# Designing a minibinder against a DUF4313 protein

The target is a DUF4313 domain-containing protein from Alteromonadales. Its binding site spans several strands and neighbouring loops, mixing aromatic, polar and charged side chains.

Target sequence: MNVLFNGEKVALKISRGYRHMPKQPFIEAFCLDGEPYASVTVCIPNVSLGEDETVLDTNNIPDSLHSLVESGCVEYSGRTVRSGFCEYPVVRVLAPIK

Starting binder, 90 residues: SELFREYLEKLKNAKSIEDIVEAKEIAKEIYNILASGEEISDEDYEILMEAKDAAEKVKNEIVDSEKDEEVRRKRLRIYNFLYYIFQLIQ

Predicted starting complex, target first:
Amino acid sequence: MNVLFNGEKVALKISRGYRHMPKQPFIEAFCLDGEPYASVTVCIPNVSLGEDETVLDTNNIPDSLHSLVESGCVEYSGRTVRSGFCEYPVVRVLAPIK
Amino acid sequence: SELFREYLEKLKNAKSIEDIVEAKEIAKEIYNILASGEEISDEDYEILMEAKDAAEKVKNEIVDSEKDEEVRRKRLRIYNFLYYIFQLIQ
């Protein structure tokens, strides 16, 4: 699945999951040439997440919520979680999780 | 490992964009190790968690402080990869 981050087309890899949150989907982005781009999601300790929910790192990729919702990859849950002074959107993954 | 300590030290001492570019070269080597599925020791995990704290300071001081939006976006693009390292071990 390809999306745009900051005008750059990237390929997503969606897997389950983080070492400390093994059920939380981990979304990674790669340049189209295969070079690693960034982690799209962030693992925040002690965050309560529902089924197939994950947290977008909008602090590092500001347009990731918009781009992933527009692509049909995720749907916005309507809530955020706080870590430090930042708020991060909680999303439910709609695309296949490997 | 010596590579992970090198990353930590580079991030702790970073003062400029040139330092972040150099840190990215170290991060590429770390990415290859972590992406290969190699398990890392508890000691190396703690080194990388300390590096994560240093990287967050780098973001505040070198990326977010930049007033020019285009320059800030380019710096954030580099920082995205530096921070990716820490998500691979979470």
């Amino acid at each position: 699945m390809n999306v745009l981050f900051n005008g750059e087309k990237v390929a997503l890899k969606i897997s389950r999951g983080y070492r400390h949150m093994p059920k939380q989907p981990f979304i990674e982005a790669f340049c189209l040439d295969g070079e690693p781009y960034a982690s799209v999601t962030v693992c925040i300790p002690n965050v309560s997440l529902g089924e197939d929910e994950t947290v977008l790192d909008t602090n590092n990729i500001p347009d990731s919520l918009h781009s992933l919702v527009e692509s049909g990859c995720v749907e916005y849950s309507g809530r955020t979680v706080r870590s430090g002074f930042c708020e991060y959107p909680v999303v439910r993954v709609l695309a296949p999780i490997k | 490992s010596e590579l992970f300590r090198e990353y930590l030290e580079k991030l702790k001492n970073a003062k400029s964009i040139e330092d972040i570019v150099e840190a990215k070269e170290i991060a590429k080597e770390i990415y290859n190790i972590l992406a290969s599925g190699e398990e890392i020791s508890d000691e190396d995990y703690e080194i990388l968690m300390e590096a994560k704290d240093a990287a967050e300071k780098v973001k505040n001081e070198i990326v977010d402080s930049e007033k020019d939006e285009e320059v800030r976006r380019k710096r954030l693009r580099i920082y995205n990869f530096l921070y990716y390292i820490f998500q691979l071990i979470q």

All structures and binding effects described here come from prediction, not from laboratory measurement.

Binder helix 4 supplies most of the starting interface, running from target E8 and N60 across P36 to S39 and on toward Y18. Each round mutates the incumbent, the best binder so far.

## Round 1: S36->A/Y84->W/Q87->E

What do a larger ring and an acid on helix 4 do, alongside alanine on helix 2? Predicted affinity decreases sharply. Binder W84 keeps the hydrogen bond to target E28 and reaches F30, while binder E87 adds a hydrogen bond to target Y18. Binder position 36 makes no steady contact either way. These contacts do not explain the loss.

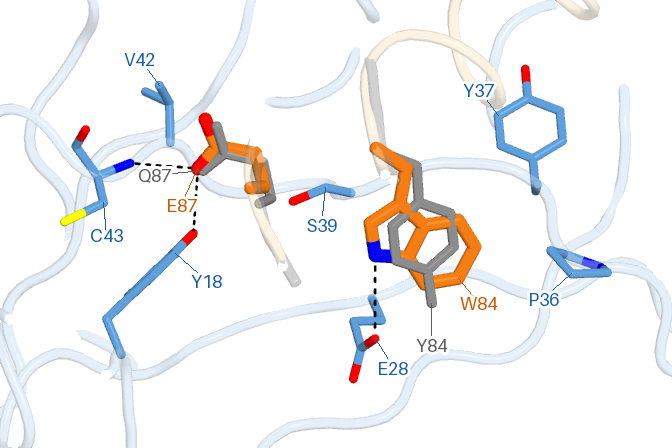
Y84->W/Q87->E, with old side chains gray, new ones orange, and target residues, including Y18, E28 and P36, blue. In every panel, a dashed line is a polar contact in that particular model; the text counts only contacts that most of the models share.

## Round 2: A27->G/Q87->E

How does the same glutamate fare with glycine on helix 2? The pair is expected to enhance affinity and becomes the incumbent. Binder E87 keeps glutamine's hydrogen bond to the target C43 backbone and adds one to Y18, plausibly because a carboxylate is a good acceptor. Binder R73 also gains a hydrogen bond to target N6. Binder G27 lies outside the interface, though an indirect contribution is possible.

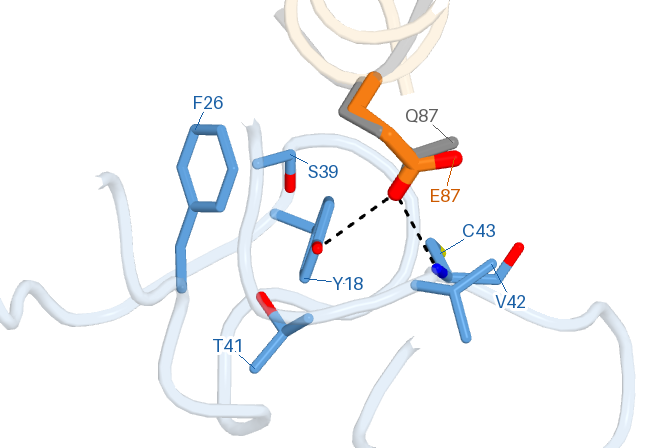
Q87->E among target Y18, F26, S39, V42 and C43.

## Round 3: F81->L/Q90->N

What happens with smaller side chains on helix 4 and at the binder's tip? Predicted affinity decreases greatly. Binder L81 still rests against target P36. Binder N90 keeps the backbone pairing with target R19 and H20 but loses an additional hydrogen bond to H20. That bond or the missing aromatic ring could matter.

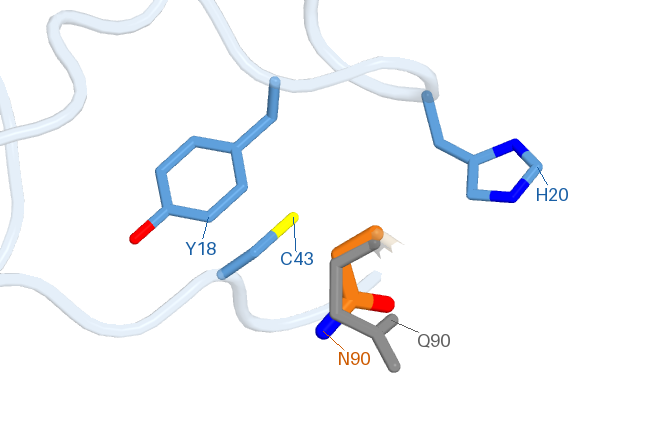
Q90->N beside target Y18, H20 and C43.

## Round 4: Y31->T/R73->L

What if a helix 2 tyrosine shrinks and a helix 4 arginine turns nonpolar? These mutations are expected to reduce affinity substantially. Binder T31 no longer reaches target P36, and binder L73 cannot hydrogen-bond to target N6. Aromatic rings sit well against proline, so uncovering P36 may be costly, despite a new salt bridge from binder K24 to target E35.

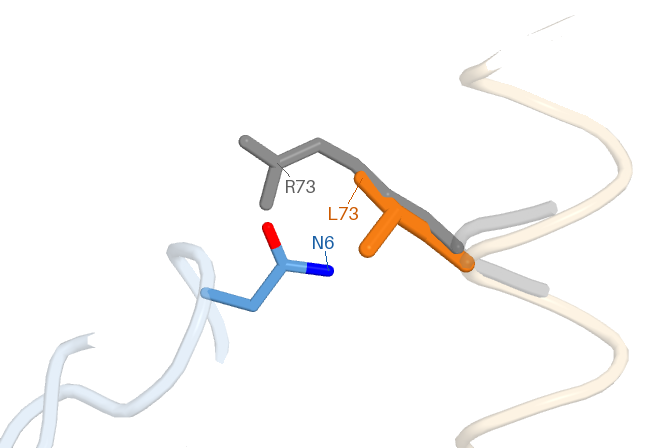
R73->L near target N6.

## Round 5: K28->R/Y31->F/F81->Q

How do conservative helix 2 changes combine with a polar residue on helix 4? Predicted affinity decreases steeply, and the binder cannot be placed reliably. In the incumbent, binder K28 grazes target E35, while binder Y31 and F81 both cover target P36. Glutamine may suit that nonpolar patch poorly.

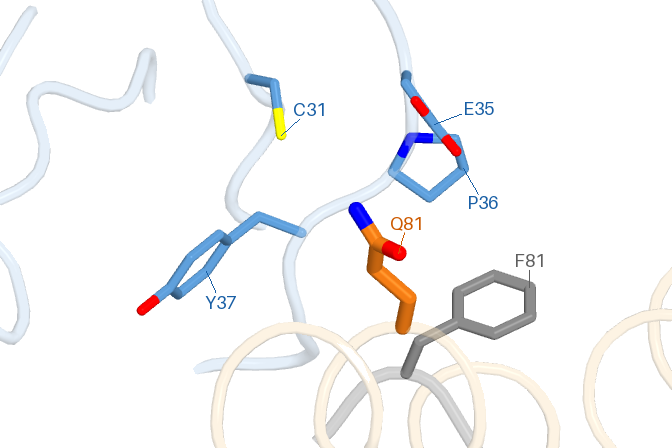
F81->Q with target C31, E35, P36 and Y37.

## Round 6: Y31->M/Y84->L/Q90->M

Can aliphatic side chains stand in for two tyrosines and the terminal glutamine? A large decrease in predicted affinity follows. Binder M31 still touches target P36, and binder M90 keeps its backbone bonds while reaching target P45. Binder L84, however, loses target E28 and A38, making it the likeliest cause, although binder R73 and L76 also lose contacts.

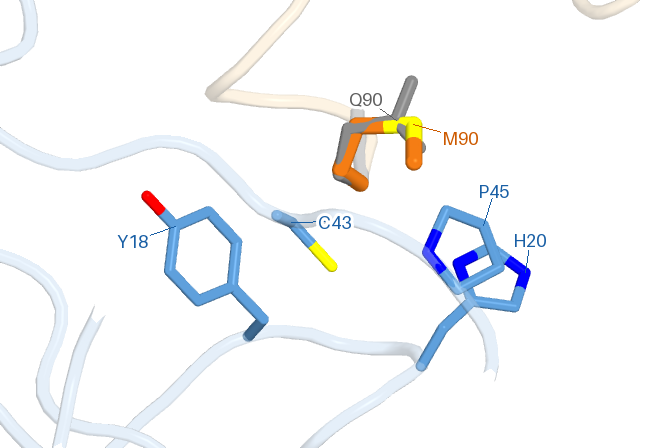
Q90->M beside target Y18, H20, C43 and P45.

## Round 7: R73->Q/Y84->K

What comes of moving a positive charge along helix 4? It is expected to reduce affinity severely, and no dependable binding arrangement emerges. Lysine could in principle pair with target E28, but probably cannot replace the broad ring that binder Y84 lays over target P36, A38 and S39.

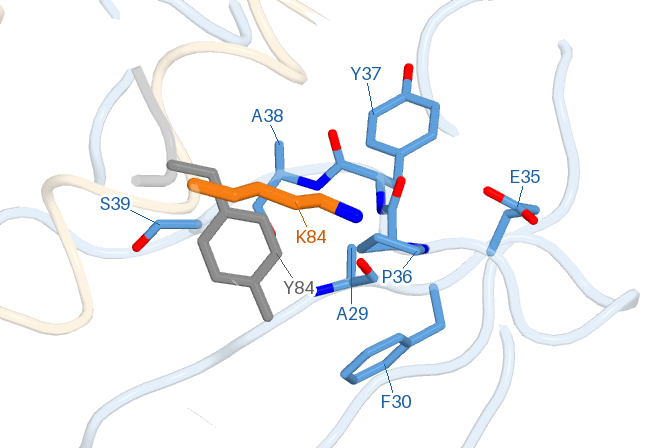
Y84->K laid onto the incumbent's pose, near target P36, A38 and S39.

## Round 8: Y83->N/Y84->M

What follows when the adjacent helix 4 tyrosines are both replaced? Predicted affinity decreases sharply. Binder N83, like the tyrosine before it, only brushes target D57 and N60. Binder M84 covers much the same surface as Y84 but lacks its hydrogen bond to target E28, suggesting that filling this space is insufficient.

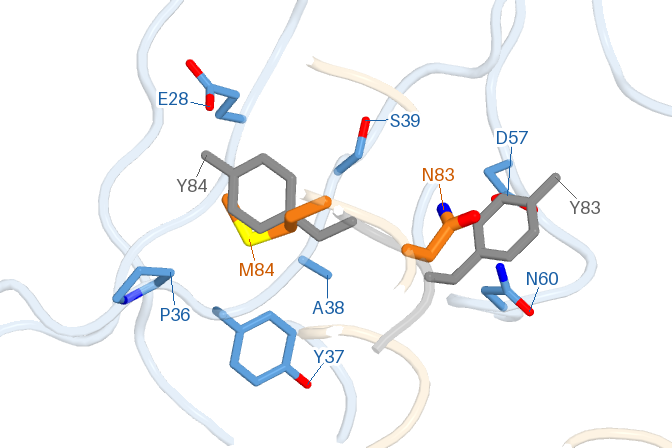
Y83->N/Y84->M with target E28, P36, S39, D57 and N60.

## Round 9: R77->L/F81->L

How do two leucines fare on helix 4? They are expected to reduce affinity greatly. Contacts with target Y37 and P36 survive, but binder R77's salt bridge to target E8 disappears, as does binder R73's hydrogen bond to target N6. The lost charge pair is a plausible cause, though F81->L also featured in round 3's decline.

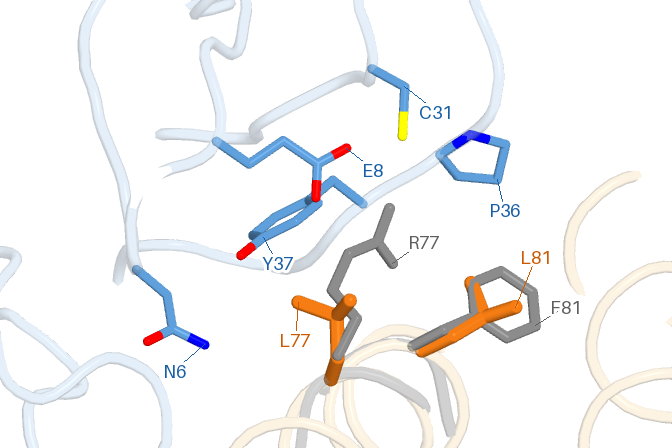
R77->L/F81->L near target E8, P36 and Y37.

## Round 10: E87->Q/L88->E/I89->Y

What if the acid shifts one place along helix 4, followed by a tyrosine? Predicted affinity decreases heavily, leaving the binder's placement uncertain. Binder L88 normally lies against target F26, an aromatic surface likely to disfavor a charge. Reverting binder E87 and enlarging I89, which skims target H20, could also contribute.

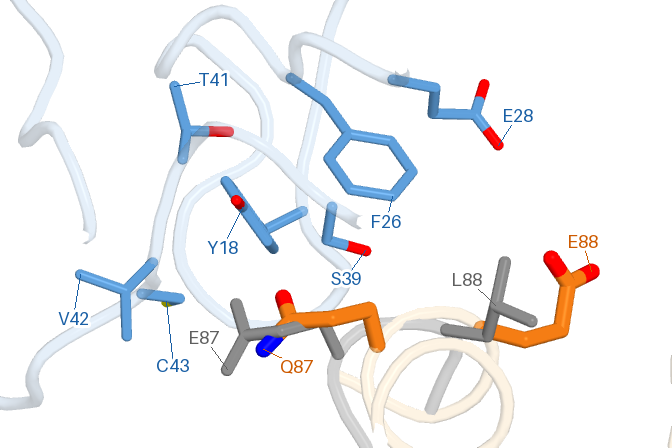
E87->Q/L88->E with target Y18, F26, E28 and C43.

## Round 11: Y31->V/R73->Y/L76->T

What do two small branched residues and a new tyrosine bring? The result is a large decrease in predicted affinity. Binder V31 loses target P36, and binder T76 loses target N60 and P62. Binder Y73 gains a hydrogen bond to target E8, apparently too little to offset the thinner packing.

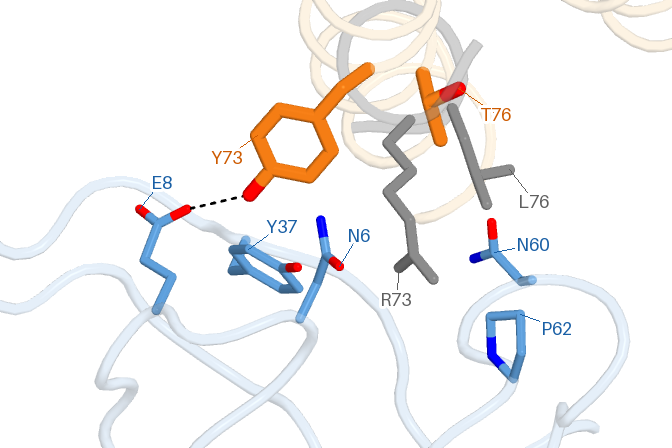
R73->Y/L76->T near target N6, E8, N60 and P62.

## Round 12: Y31->I/Y83->T

Can branched side chains replace tyrosines on helices 2 and 4? This pair is expected to reduce affinity substantially. Binder T83 forms a hydrogen bond with target N60, but binder L76 and Y79 lose their hold on that loop. Binder I31 scarcely reaches target P36, again suggesting that a ring fits better.

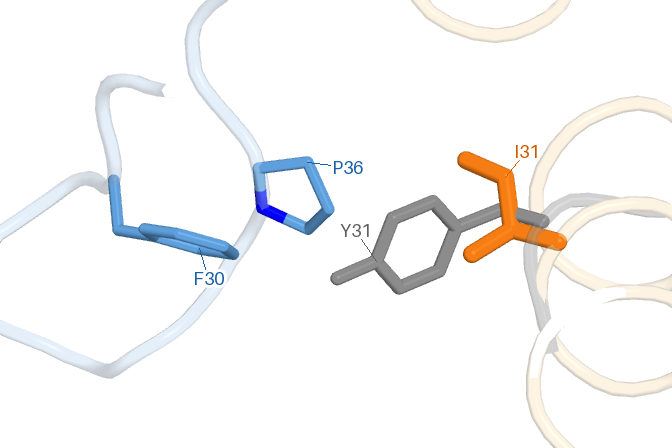
Y31->I beside target F30 and P36.

## Round 13: R73->E/I89->V

What happens when helix 4 has a charge reversed and an isoleucine trimmed? Predicted affinity is essentially unchanged, and the incumbent stays. Binder E73 gives up the hydrogen bond to target N6, suggesting that this bond is dispensable. Binder V89 remains at the fringe, by target R19 and H20.

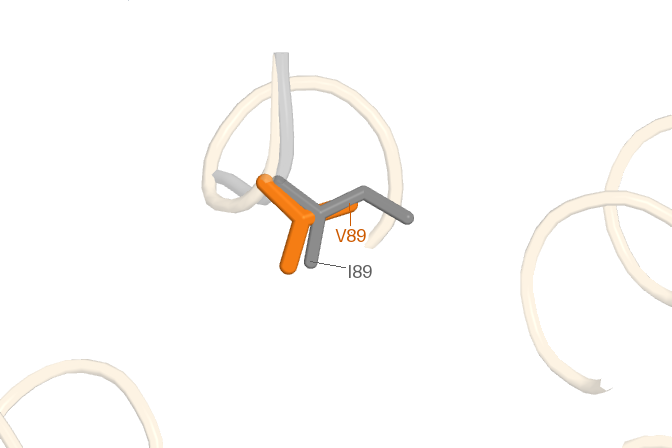
I89->V, with no target residue close enough to be drawn.

## Round 14: Y45->S/E87->L

How does serine on helix 3 combine with leucine on helix 4? Predicted affinity decreases drastically, with no trustworthy model of the complex. Binder Y45 makes only glancing contact with target H20 in the incumbent. The likelier problem is binder L87, whose side chain cannot hydrogen-bond to target Y18 or the C43 backbone.

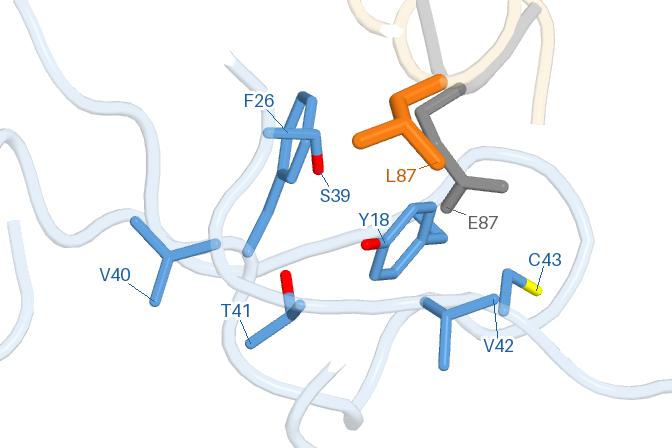
E87->L laid onto the incumbent's pose, among target Y18, F26, V42 and C43.

## Round 15: Y31->M/I89->A

What does methionine on helix 2 do when paired with alanine on helix 4? The combination is expected to reduce affinity. Binder A89 gains a backbone hydrogen bond to target R19, but binder M31 only grazes target P36. Binder L76 and N80 also lose interactions with the target N60 loop, which may add to the cost.

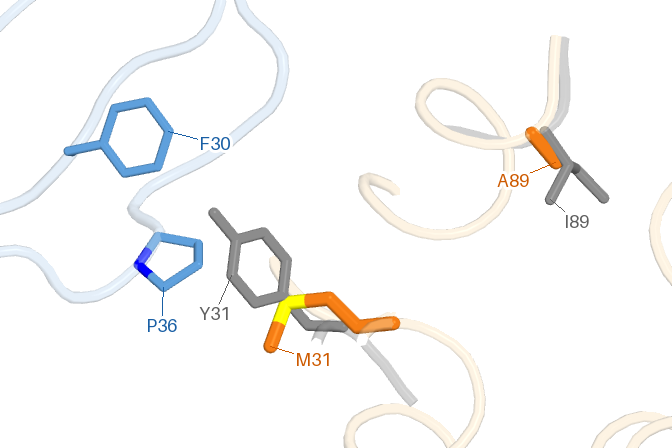
Y31->M/I89->A with target F30 and P36.

## Round 16: A35->K/N80->L/Y83->N

What comes of adding lysine to helix 2 while reshaping the middle of helix 4? Predicted affinity increases, and this design becomes the incumbent. Where alanine made no steady contact, binder K35 forms a salt bridge with target E28, despite the like charge of target K13 nearby. Binder L80 trades a hydrogen bond to the target N60 backbone for nonpolar contact with Y37 and A38. Binder N83 stays peripheral. Both the charge pair and the packing may help, but neither is tested alone.

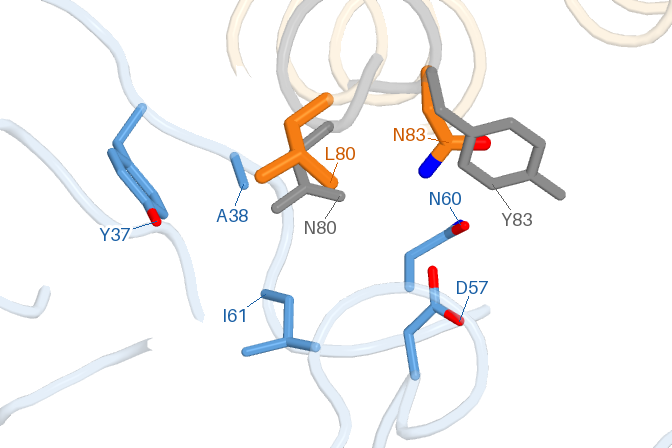
N80->L/Y83->N near target Y37, A38, D57 and N60.

## Round 17: Y45->F/Y79->E/E87->R

What if helix 3 loses a hydroxyl and helix 4's charges are rearranged? These mutations are expected to reduce affinity greatly. Binder F45 loses the incumbent's hydrogen bond to target H20, and binder E79 makes no steady contact. Binder R87 reaches target D57 and the T41 backbone but abandons Y18 and C43, so its new salt bridge may be a poor exchange.

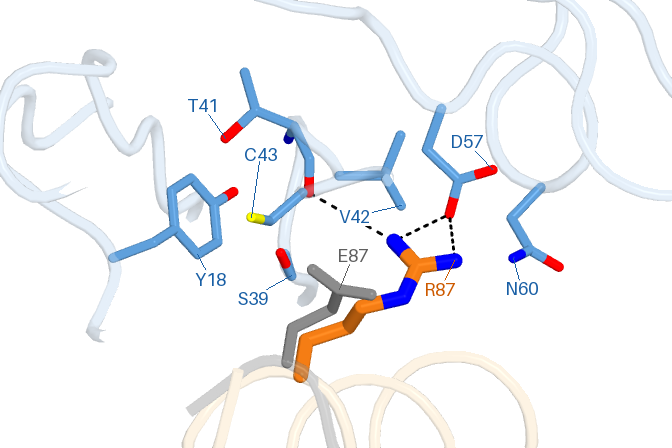
E87->R among target Y18, T41, C43 and D57.

## The resulting design

The best design comes from round 16 and carries A27->G/A35->K/N80->L/Y83->N/Q87->E. Its predicted affinity exceeds that of the starting binder, and its interface is modelled with confidence.

Final sequence: SELFREYLEKLKNAKSIEDIVEAKEIGKEIYNILKSGEEISDEDYEILMEAKDAAEKVKNEIVDSEKDEEVRRKRLRIYLFLNYIFELIQ

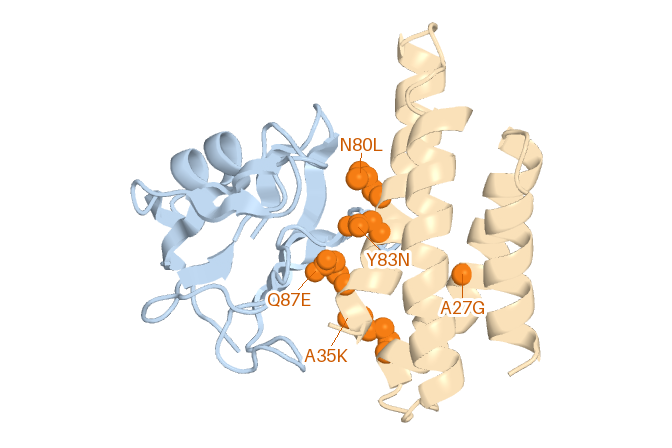
The final complex, with the target pale blue, the binder pale orange and mutated side chains as orange spheres.

## What this target wants

The predictions favor a helix anchored by tyrosine at binder position 84 and glutamate at 87. The tyrosine covers target P36, A38 and S39 while bonding to E28, and the glutamate accepts hydrogen bonds from target Y18 and the C43 backbone.

Around these anchors, they favor aromatic binder residues 31 and 81 against target P36, leucine at binder 80 against target Y37 and A38, and leucine at binder 88 against target F26. Basic binder residues K28, K35 and R77 meet target E35, E28 and E8, respectively, while binder Q90 pairs its backbone with target R19 and H20. Binder positions 73, 83 and 89 appear more tolerant.

The predictions argue against replacing binder Y84, even with tryptophan, removing the rings at 31 or 81, placing leucine or arginine at 87, or putting an acid at 88. Because every round combines mutations, these preferences for individual positions remain inferences.